How does a binder grip a surface that mixes charged side chains, an aromatic ring and exposed backbone? Polar groups give up water on binding and need suitable partners in return. The target here is region 4 of sigma-70, where the site spans helices and loops, and the binder is a nanobody. All structures and changes in binding below come from computation, not experiment.

Target sequence: MSDNNYRKTEGILYNYIDIKTEIKNTEIDIQELKAEYEGVSGISYEERSTPTNKFNSSVENELLRKENLIKKLIREKDSKQRLINKIDNALEPLDEIERKIIEYRCIRGYGWTKVGVMLNMDGDYCGRIKRKVINKIAPNIWIKEKFID

Starting nanobody, numbered sequentially along the chain: QVQLVESGGGSVQAGGSLRLSCVASGDVFGKFEQGWFRQAPGKEREGVAALDIKDGSSYYADSVKGRFTVSLDNAKNTVYLQMNSLKPEDTALYYCAAEARDKDDDGEIKNTEYWGQGTQVTVSA

This is the structural model for those sequences.
Amino acid sequence: MSDNNYRKTEGILYNYIDIKTEIKNTEIDIQELKAEYEGVSGISYEERSTPTNKFNSSVENELLRKENLIKKLIREKDSKQRLINKIDNALEPLDEIERKIIEYRCIRGYGWTKVGVMLNMDGDYCGRIKRKVINKIAPNIWIKEKFID
Amino acid sequence: QVQLVESGGGSVQAGGSLRLSCVASGDVFGKFEQGWFRQAPGKEREGVAALDIKDGSSYYADSVKGRFTVSLDNAKNTVYLQMNSLKPEDTALYYCAAEARDKDDDGEIKNTEYWGQGTQVTVSA
Repeated sequence: MSDNNYRKTEGILYNYIDIKTEIKNTEIDIQELKAEYEGVSGISYEERSTPTNKFNSSVENELLRKENLIKKLIREKDSKQRLINKIDNALEPLDEIERKIIEYRCIRGYGWTKVGVMLNMDGDYCGRIKRKVINKIAPNIWIKEKFID
Repeated sequence: QVQLVESGGGSVQAGGSLRLSCVASGDVFGKFEQGWFRQAPGKEREGVAALDIKDGSSYYADSVKGRFTVSLDNAKNTVYLQMNSLKPEDTALYYCAAEARDKDDDGEIKNTEYWGQGTQVTVSA
């Protein structure tokens, strides 16, 4: 199993809440830009009653810039959402202890002492379980890399 | 680069009290989390008390709630475990543990764990 896939999986889990927040905020930005795009298009129609090549070109460039930005944001949001969905699917078959360790340690960002106290377990042992779980789920998340040789 | 040194262990009668100290070299306590583990003879090591630096809260194993108190003195880089109403089942080797959280060169979160050598606590019936 690739150490790179282990570290990528671990990093996504540690940033799970932040990634979900970024998805939500990016959707808000997309909706705001779509509202501005509609407003610019409305202005563009009204301003076309006085056509000039310079004015029409400036308005068309603004519309294209906003459209390209919206497309970029949608792609970024969708990529992050796909990652979150893969993580959620990979966590589904975990047993109760495995799930709690991943939730407390990686997703909520608790230290091993707190995890150990909450689970009445040794922190180092919890760390070994975390490593075993991440090694188990990483191949299910990075399927394309599994087939690249 | 970071060392944790426990002290304050010893022998005490049931119902007695002890205060453990954990002195750290470096800036570990200002970054993340720390607390105490213990290992009784023939048993697995278990978490006892944790101090969450992020929100200042403390957490305790059910077996020690109401009897043990964890606290931090940032000026002295020292964490304390006040143990009251001690019972024979509290007999164990007590370890101070600390964890620092940082980002590596790739921007990924990296956690570094530090452990003390342990201090023995023995509670006689």

Each step alters the parent sequence, the best design so far, and is judged against it.

Is the E33Y variant a weaker or stronger partner for the target?

Prediction: Weaker, it appears. The binder's Glu33, in CDR1, lies against target Gly111 and Lys114 and hydrogen bonds to their backbone. With tyrosine, no reliable binding mode emerges. A bulky ring is probably a poor stand-in for a carboxylate that accepts backbone hydrogen bonds.

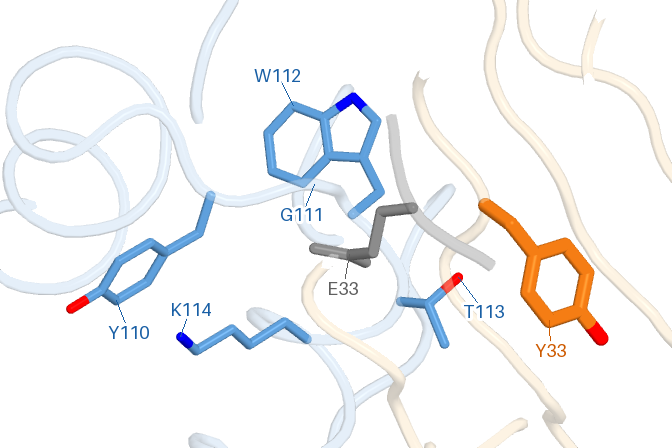
E33Y overlaid on the parent's pose near target Gly111 and Lys114, with the old side chain gray, the new one orange and target residues blue. Throughout, dashed lines are the polar contacts of just the one model drawn; a bond that most other predictions lack is treated as absent in the text.

If E108H were made, would you call the result a stronger or weaker binder?

Prediction: Neither; comparable to before. The binder's Glu108, in CDR3, only grazes target Gly11. Histidine rests against target Arg7, and binder Glu46 gains a hydrogen bond to target Asn120. These contacts bring no clear benefit, so the parent stays.

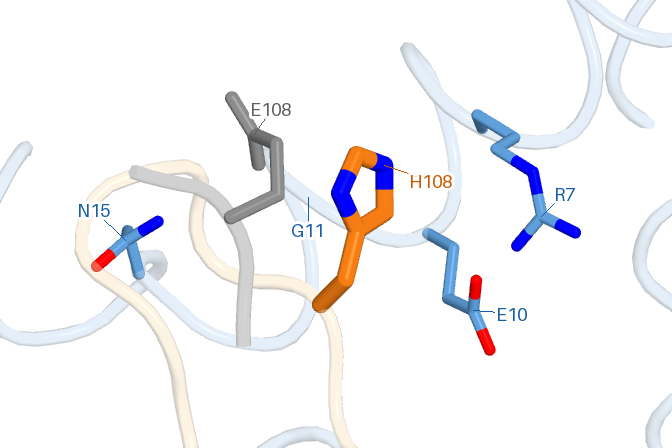
E108H near target Arg7 and Gly11.

Does the nanobody bind the target better with G35L?

Prediction: No, worse. The binder's Gly35, in CDR1, just brushes target Thr113, and the leucine variant cannot be placed with confidence. There may be too little room for a branched side chain.

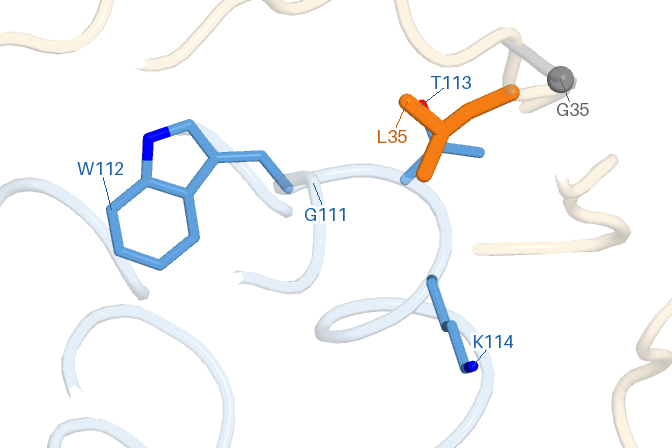
G35L overlaid on the parent's pose near target Thr113 and Lys114.

Which direction does affinity move with the smaller substitution G35S?

Prediction: Downward. Serine could in principle hydrogen bond to target Thr113, yet the binding mode again becomes uncertain. Leucine's bulk is evidently not the whole explanation.

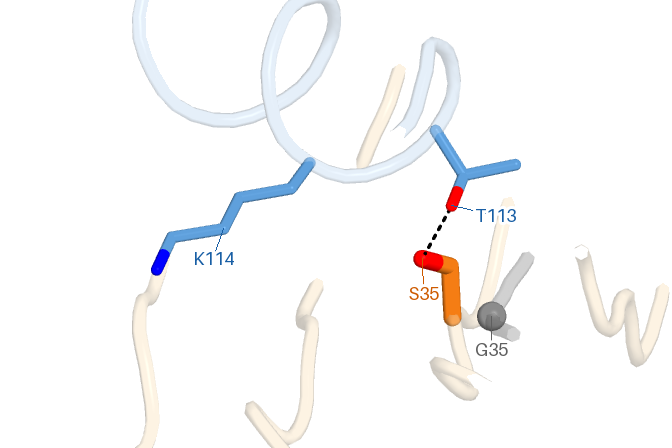
G35S near target Thr113 and Lys114.

Might the A50P variant be expected to bind more poorly?

Prediction: Yes, poorer binding is expected. The binder's Ala50, in CDR2, nestles against target Thr113 and Lys114. Proline leaves no dependable complex, perhaps because its ring constrains the backbone and removes an amide hydrogen.

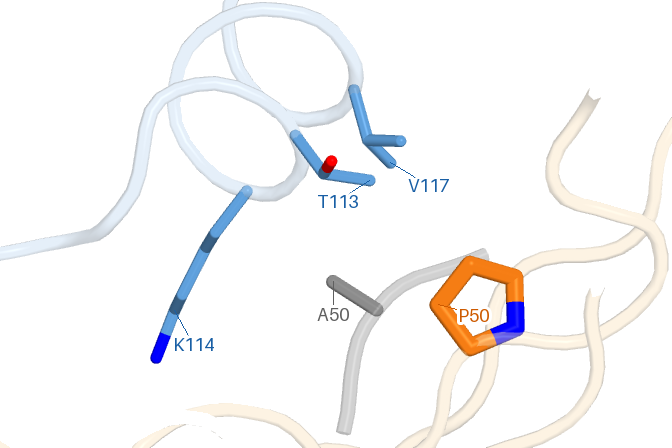
A50P near target Thr113, Lys114 and Val117.

How does affinity change with E99R?

Prediction: It falls. The binder's Glu99, in CDR3, forms a salt bridge with target Arg105, hydrogen bonds to the Trp112 backbone and lies against Gly111 and Trp112. The arginine variant has no trustworthy placement. Reversing the charge would set two positive groups together and remove a hydrogen bond acceptor.

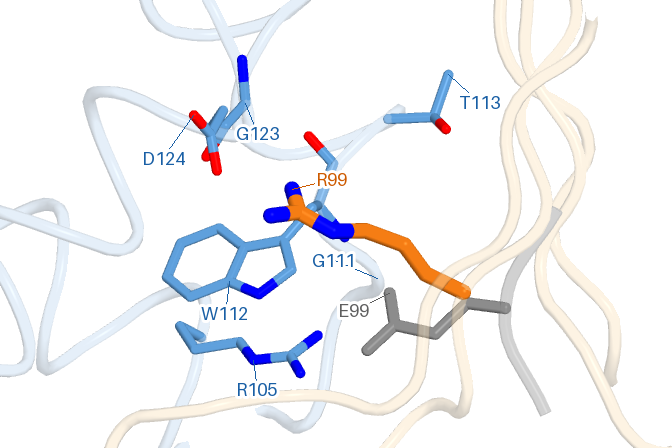
E99R overlaid on the parent's pose near target Arg105 and Trp112.

Does F32S make a weaker or stronger partner?

Prediction: Apparently neither. Neither the binder's Phe32, in CDR1, nor the serine keeps a lasting contact with the target, so the ring seems dispensable at this stage. The parent is retained.

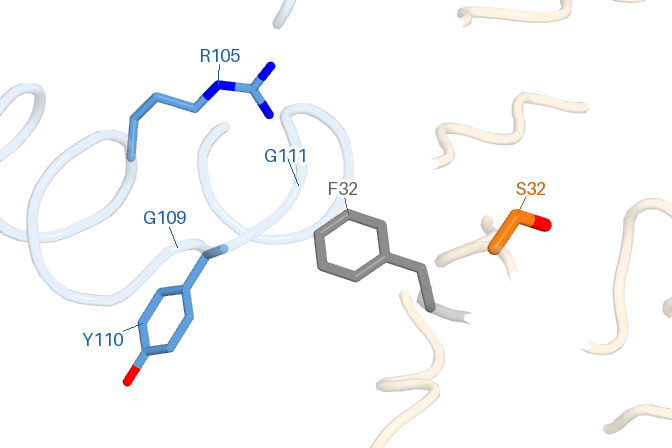
F32S near target Tyr110 and Gly111.

With E33Q and I109L together, would you call the binder stronger or weaker?

Prediction: Weaker. Glutamine keeps the shape of binder Glu33 but loses its charge, while leucine reshapes the CDR3 residue that touches target Tyr14. The complex becomes uncertain. Weaker hydrogen bonding to the target backbone is plausible, but this step cannot separate the substitutions.

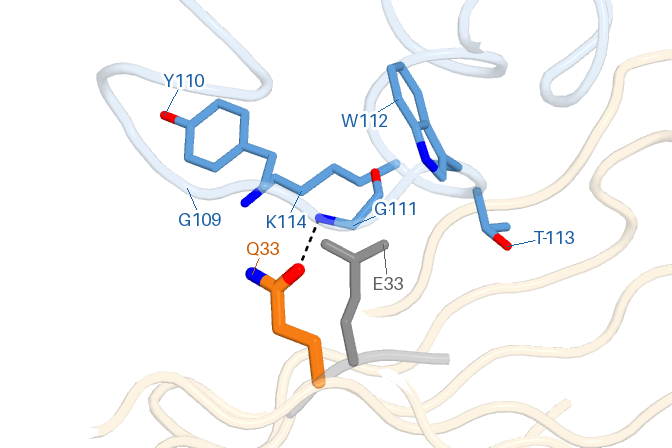
E33Q near target Gly111 and Lys114.

Does the nanobody bind better with F32Y and E99Q?

Prediction: No, worse. Tyrosine adds a hydroxyl at a binder position without a persistent contact, and glutamine removes the charge that pairs with target Arg105. No convincing arrangement results. The salt bridge is the likelier cause, though neither substitution is tested alone.

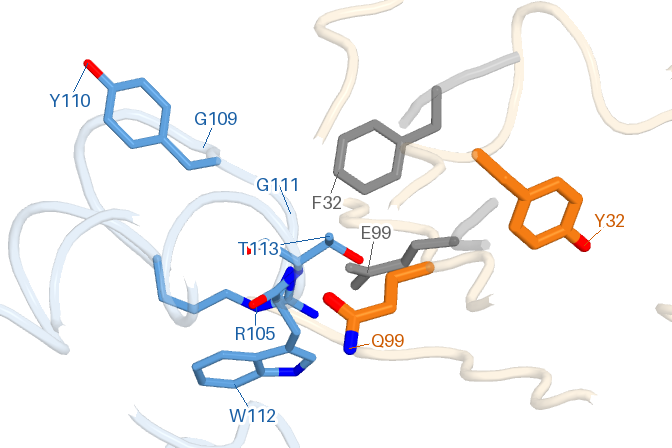
F32Y and E99Q overlaid on the parent's pose near target Arg105, Gly111 and Trp112.

Which way does affinity move with G35A?

Prediction: Downward. Even a methyl group beside target Thr113 leaves the binding mode unresolved. Together with leucine and serine, this suggests that binder position 35 has no spare room or needs glycine's backbone freedom.

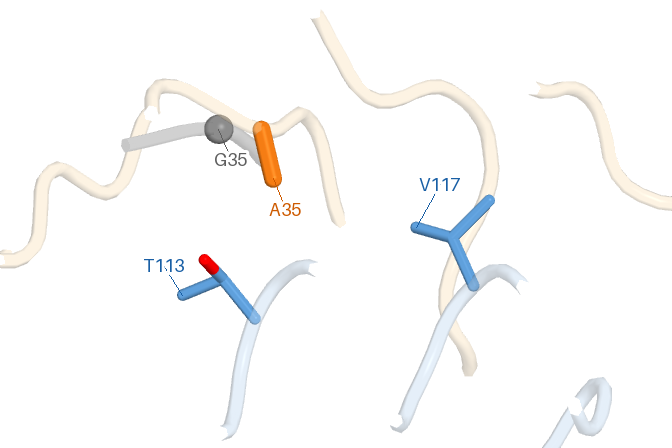
G35A near target Thr113 and Val117.

Might K31I be expected to bind more poorly?

Prediction: No; it should bind better. Neither lysine nor isoleucine at this CDR1 position holds a contact with the target, and binder Glu33 even loses its packing against target Lys114. The contacts do not explain the gain. K31I joins the parent sequence.

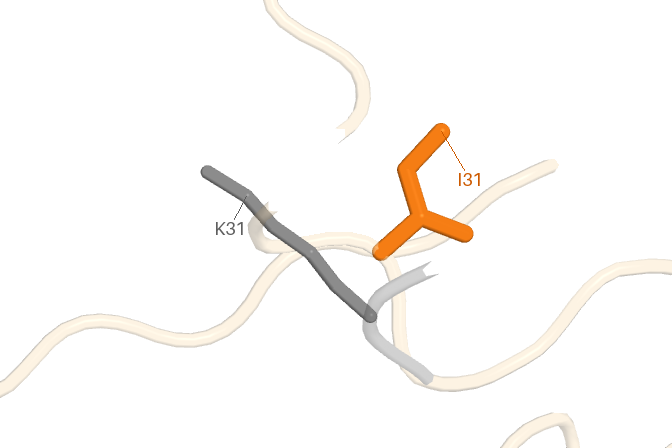
K31I, with no target residue close enough to draw.

What happens to affinity with D105E and I109P?

Prediction: It rises. Binder position 105, in CDR3, stays clear of the target with either acid, and proline gives up Ile109's contact with target Tyr14. Elsewhere, binder Asp106 gains a salt bridge to target Arg7, and binder Glu33 a hydrogen bond to the target's Trp112 backbone. The loop may settle differently, but neither substitution can take sole credit. Both are carried forward.

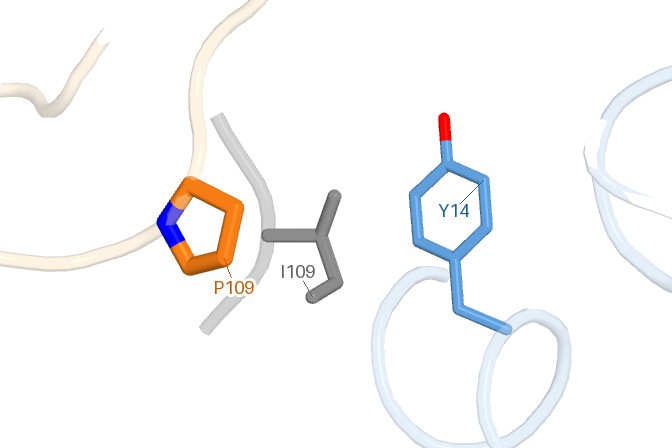
I109P near target Tyr14.

On this updated parent, is the A50P variant a weaker or stronger partner?

Prediction: Much weaker, it appears. Binder Ala50 still sits against target Thr113 and Lys114, and proline again prevents a reliable placement. The changes elsewhere have not made it tolerable.

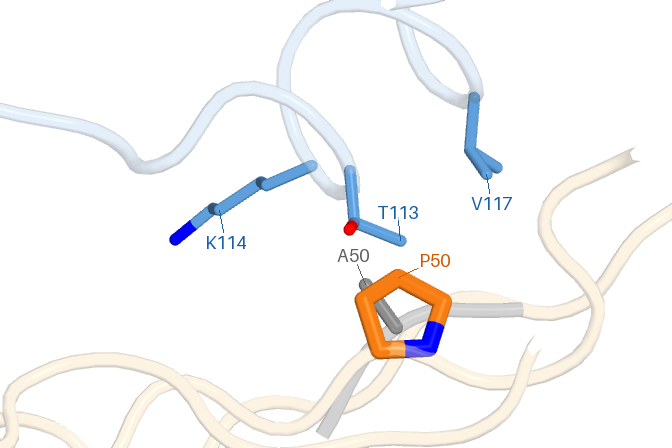
A50P in the updated parent, near target Thr113, Lys114 and Val117.

If D104V and N111E were made, would the binder be stronger or weaker?

Prediction: Weaker. In CDR3, valine loses the salt bridge from binder Asp104 to target Arg7, while Glu111, like the asparagine, only skims target Arg105. Binder Asp52 gains a salt bridge to target Lys114. However, binder Glu33 loses its bond to the target's Trp112 backbone, and framework residues Phe37 and Arg45 lose packing and a backbone hydrogen bond, respectively, with target Asp122. The disturbance seems widespread and cannot be assigned to one substitution.

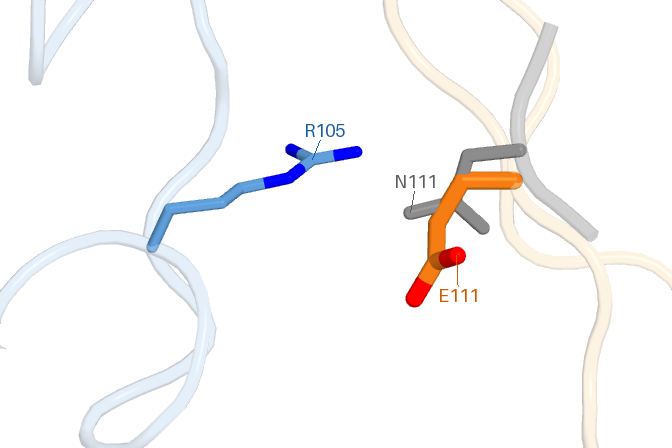
N111E near target Arg105.

Does the nanobody bind better with E113L?

Prediction: Yes, better. The binder's Glu113, in CDR3, touches and hydrogen bonds to target Trp112, but lies near the similarly charged target Asp124. Leucine fits against target Trp112 and Gly123, probably relieving repulsion while covering nonpolar surface. Binder Glu33 gains contacts with target Gly111 and Lys114, and binder Phe37 reaches target Gly116, although the bridge from binder Asp106 to target Arg7 disappears. E113L enters the parent sequence.

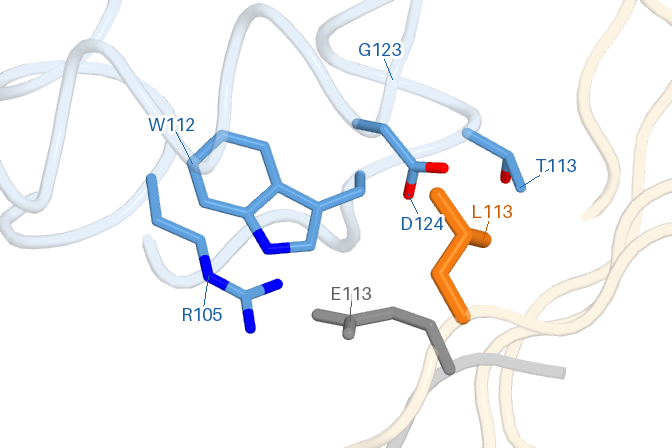
E113L near target Trp112, Gly123 and Asp124.

Which direction does affinity move with F32L and G35S?

Prediction: Sharply downward. Binder Phe32 now rests on target Gly111, while binder Gly35 still grazes target Thr113. The double variant has no credible binding mode. G35S was unfavorable alone and may account for this, though losing the ring could contribute.

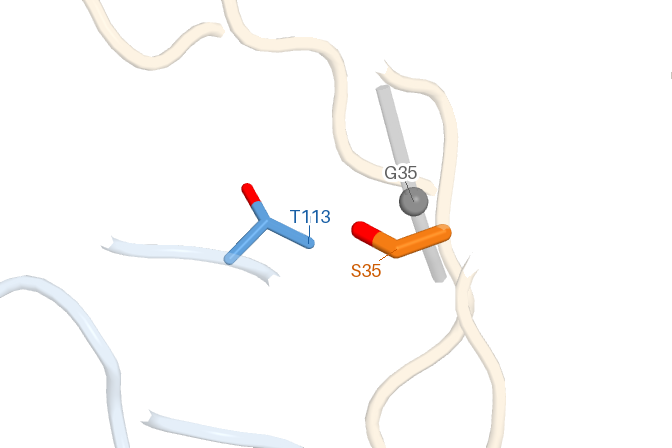
G35S near target Thr113.

Might D104Y be expected to bind more poorly?

Prediction: No; binding should be similar. Tyrosine abandons the salt bridge from binder Asp104 to target Arg7 and finds no lasting replacement. That bridge therefore seems dispensable, and its loss alone is unlikely to explain the D104V and N111E result. The parent is unchanged.

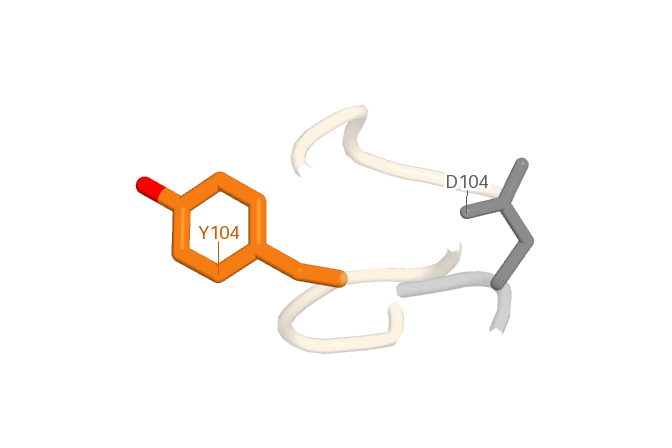
D104Y with the parent overlaid on the variant's pose, and no target residue close enough to draw.

The best design overall carries K31I, D105E, I109P and E113L. It is predicted to bind far better than the starting nanobody, with a confidently modelled interface.

Final sequence: QVQLVESGGGSVQAGGSLRLSCVASGDVFGIFEQGWFRQAPGKEREGVAALDIKDGSSYYADSVKGRFTVSLDNAKNTVYLQMNSLKPEDTALYYCAAEARDKDEDGEPKNTLYWGQGTQVTVSA

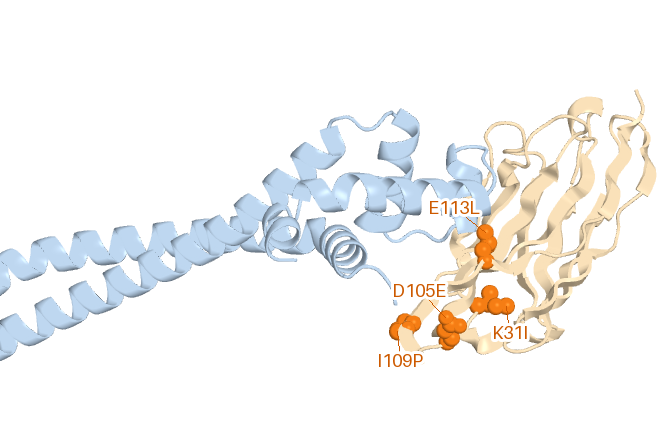
The final complex, with the target pale blue, the binder pale orange and the side chains that differ from the start as orange spheres.

What, then, does this target want? The predictions favor acidic side chains at binder positions 33 and 99: Glu33 to hydrogen bond with the target backbone from Gly111 to Lys114, and Glu99 to pair with target Arg105 and the Trp112 backbone. Beside target Thr113, they favor glycine at binder position 35 and alanine over proline at 50. At binder position 113, nonpolar leucine suits target Trp112 and Gly123 better than an acid close to Asp124.

Other binder residues complete the modelled interface, though they were never varied. Phe37 covers target Thr113, Gly116, Asp122 and Gly123, and Arg45 pairs with target Asp122. Gly47 bonds to the target's Met121 backbone, Tyr59 to target Lys114, and Trp115 to target Asp124. The binder's Ile31 and its Glu105 and Pro109 pair are favored without direct contacts, while salt bridges to target Arg7 appear optional.

The predictions argue against any added side chain at binder position 35, proline at 50, a bulky ring at 33 and positive charge at 99.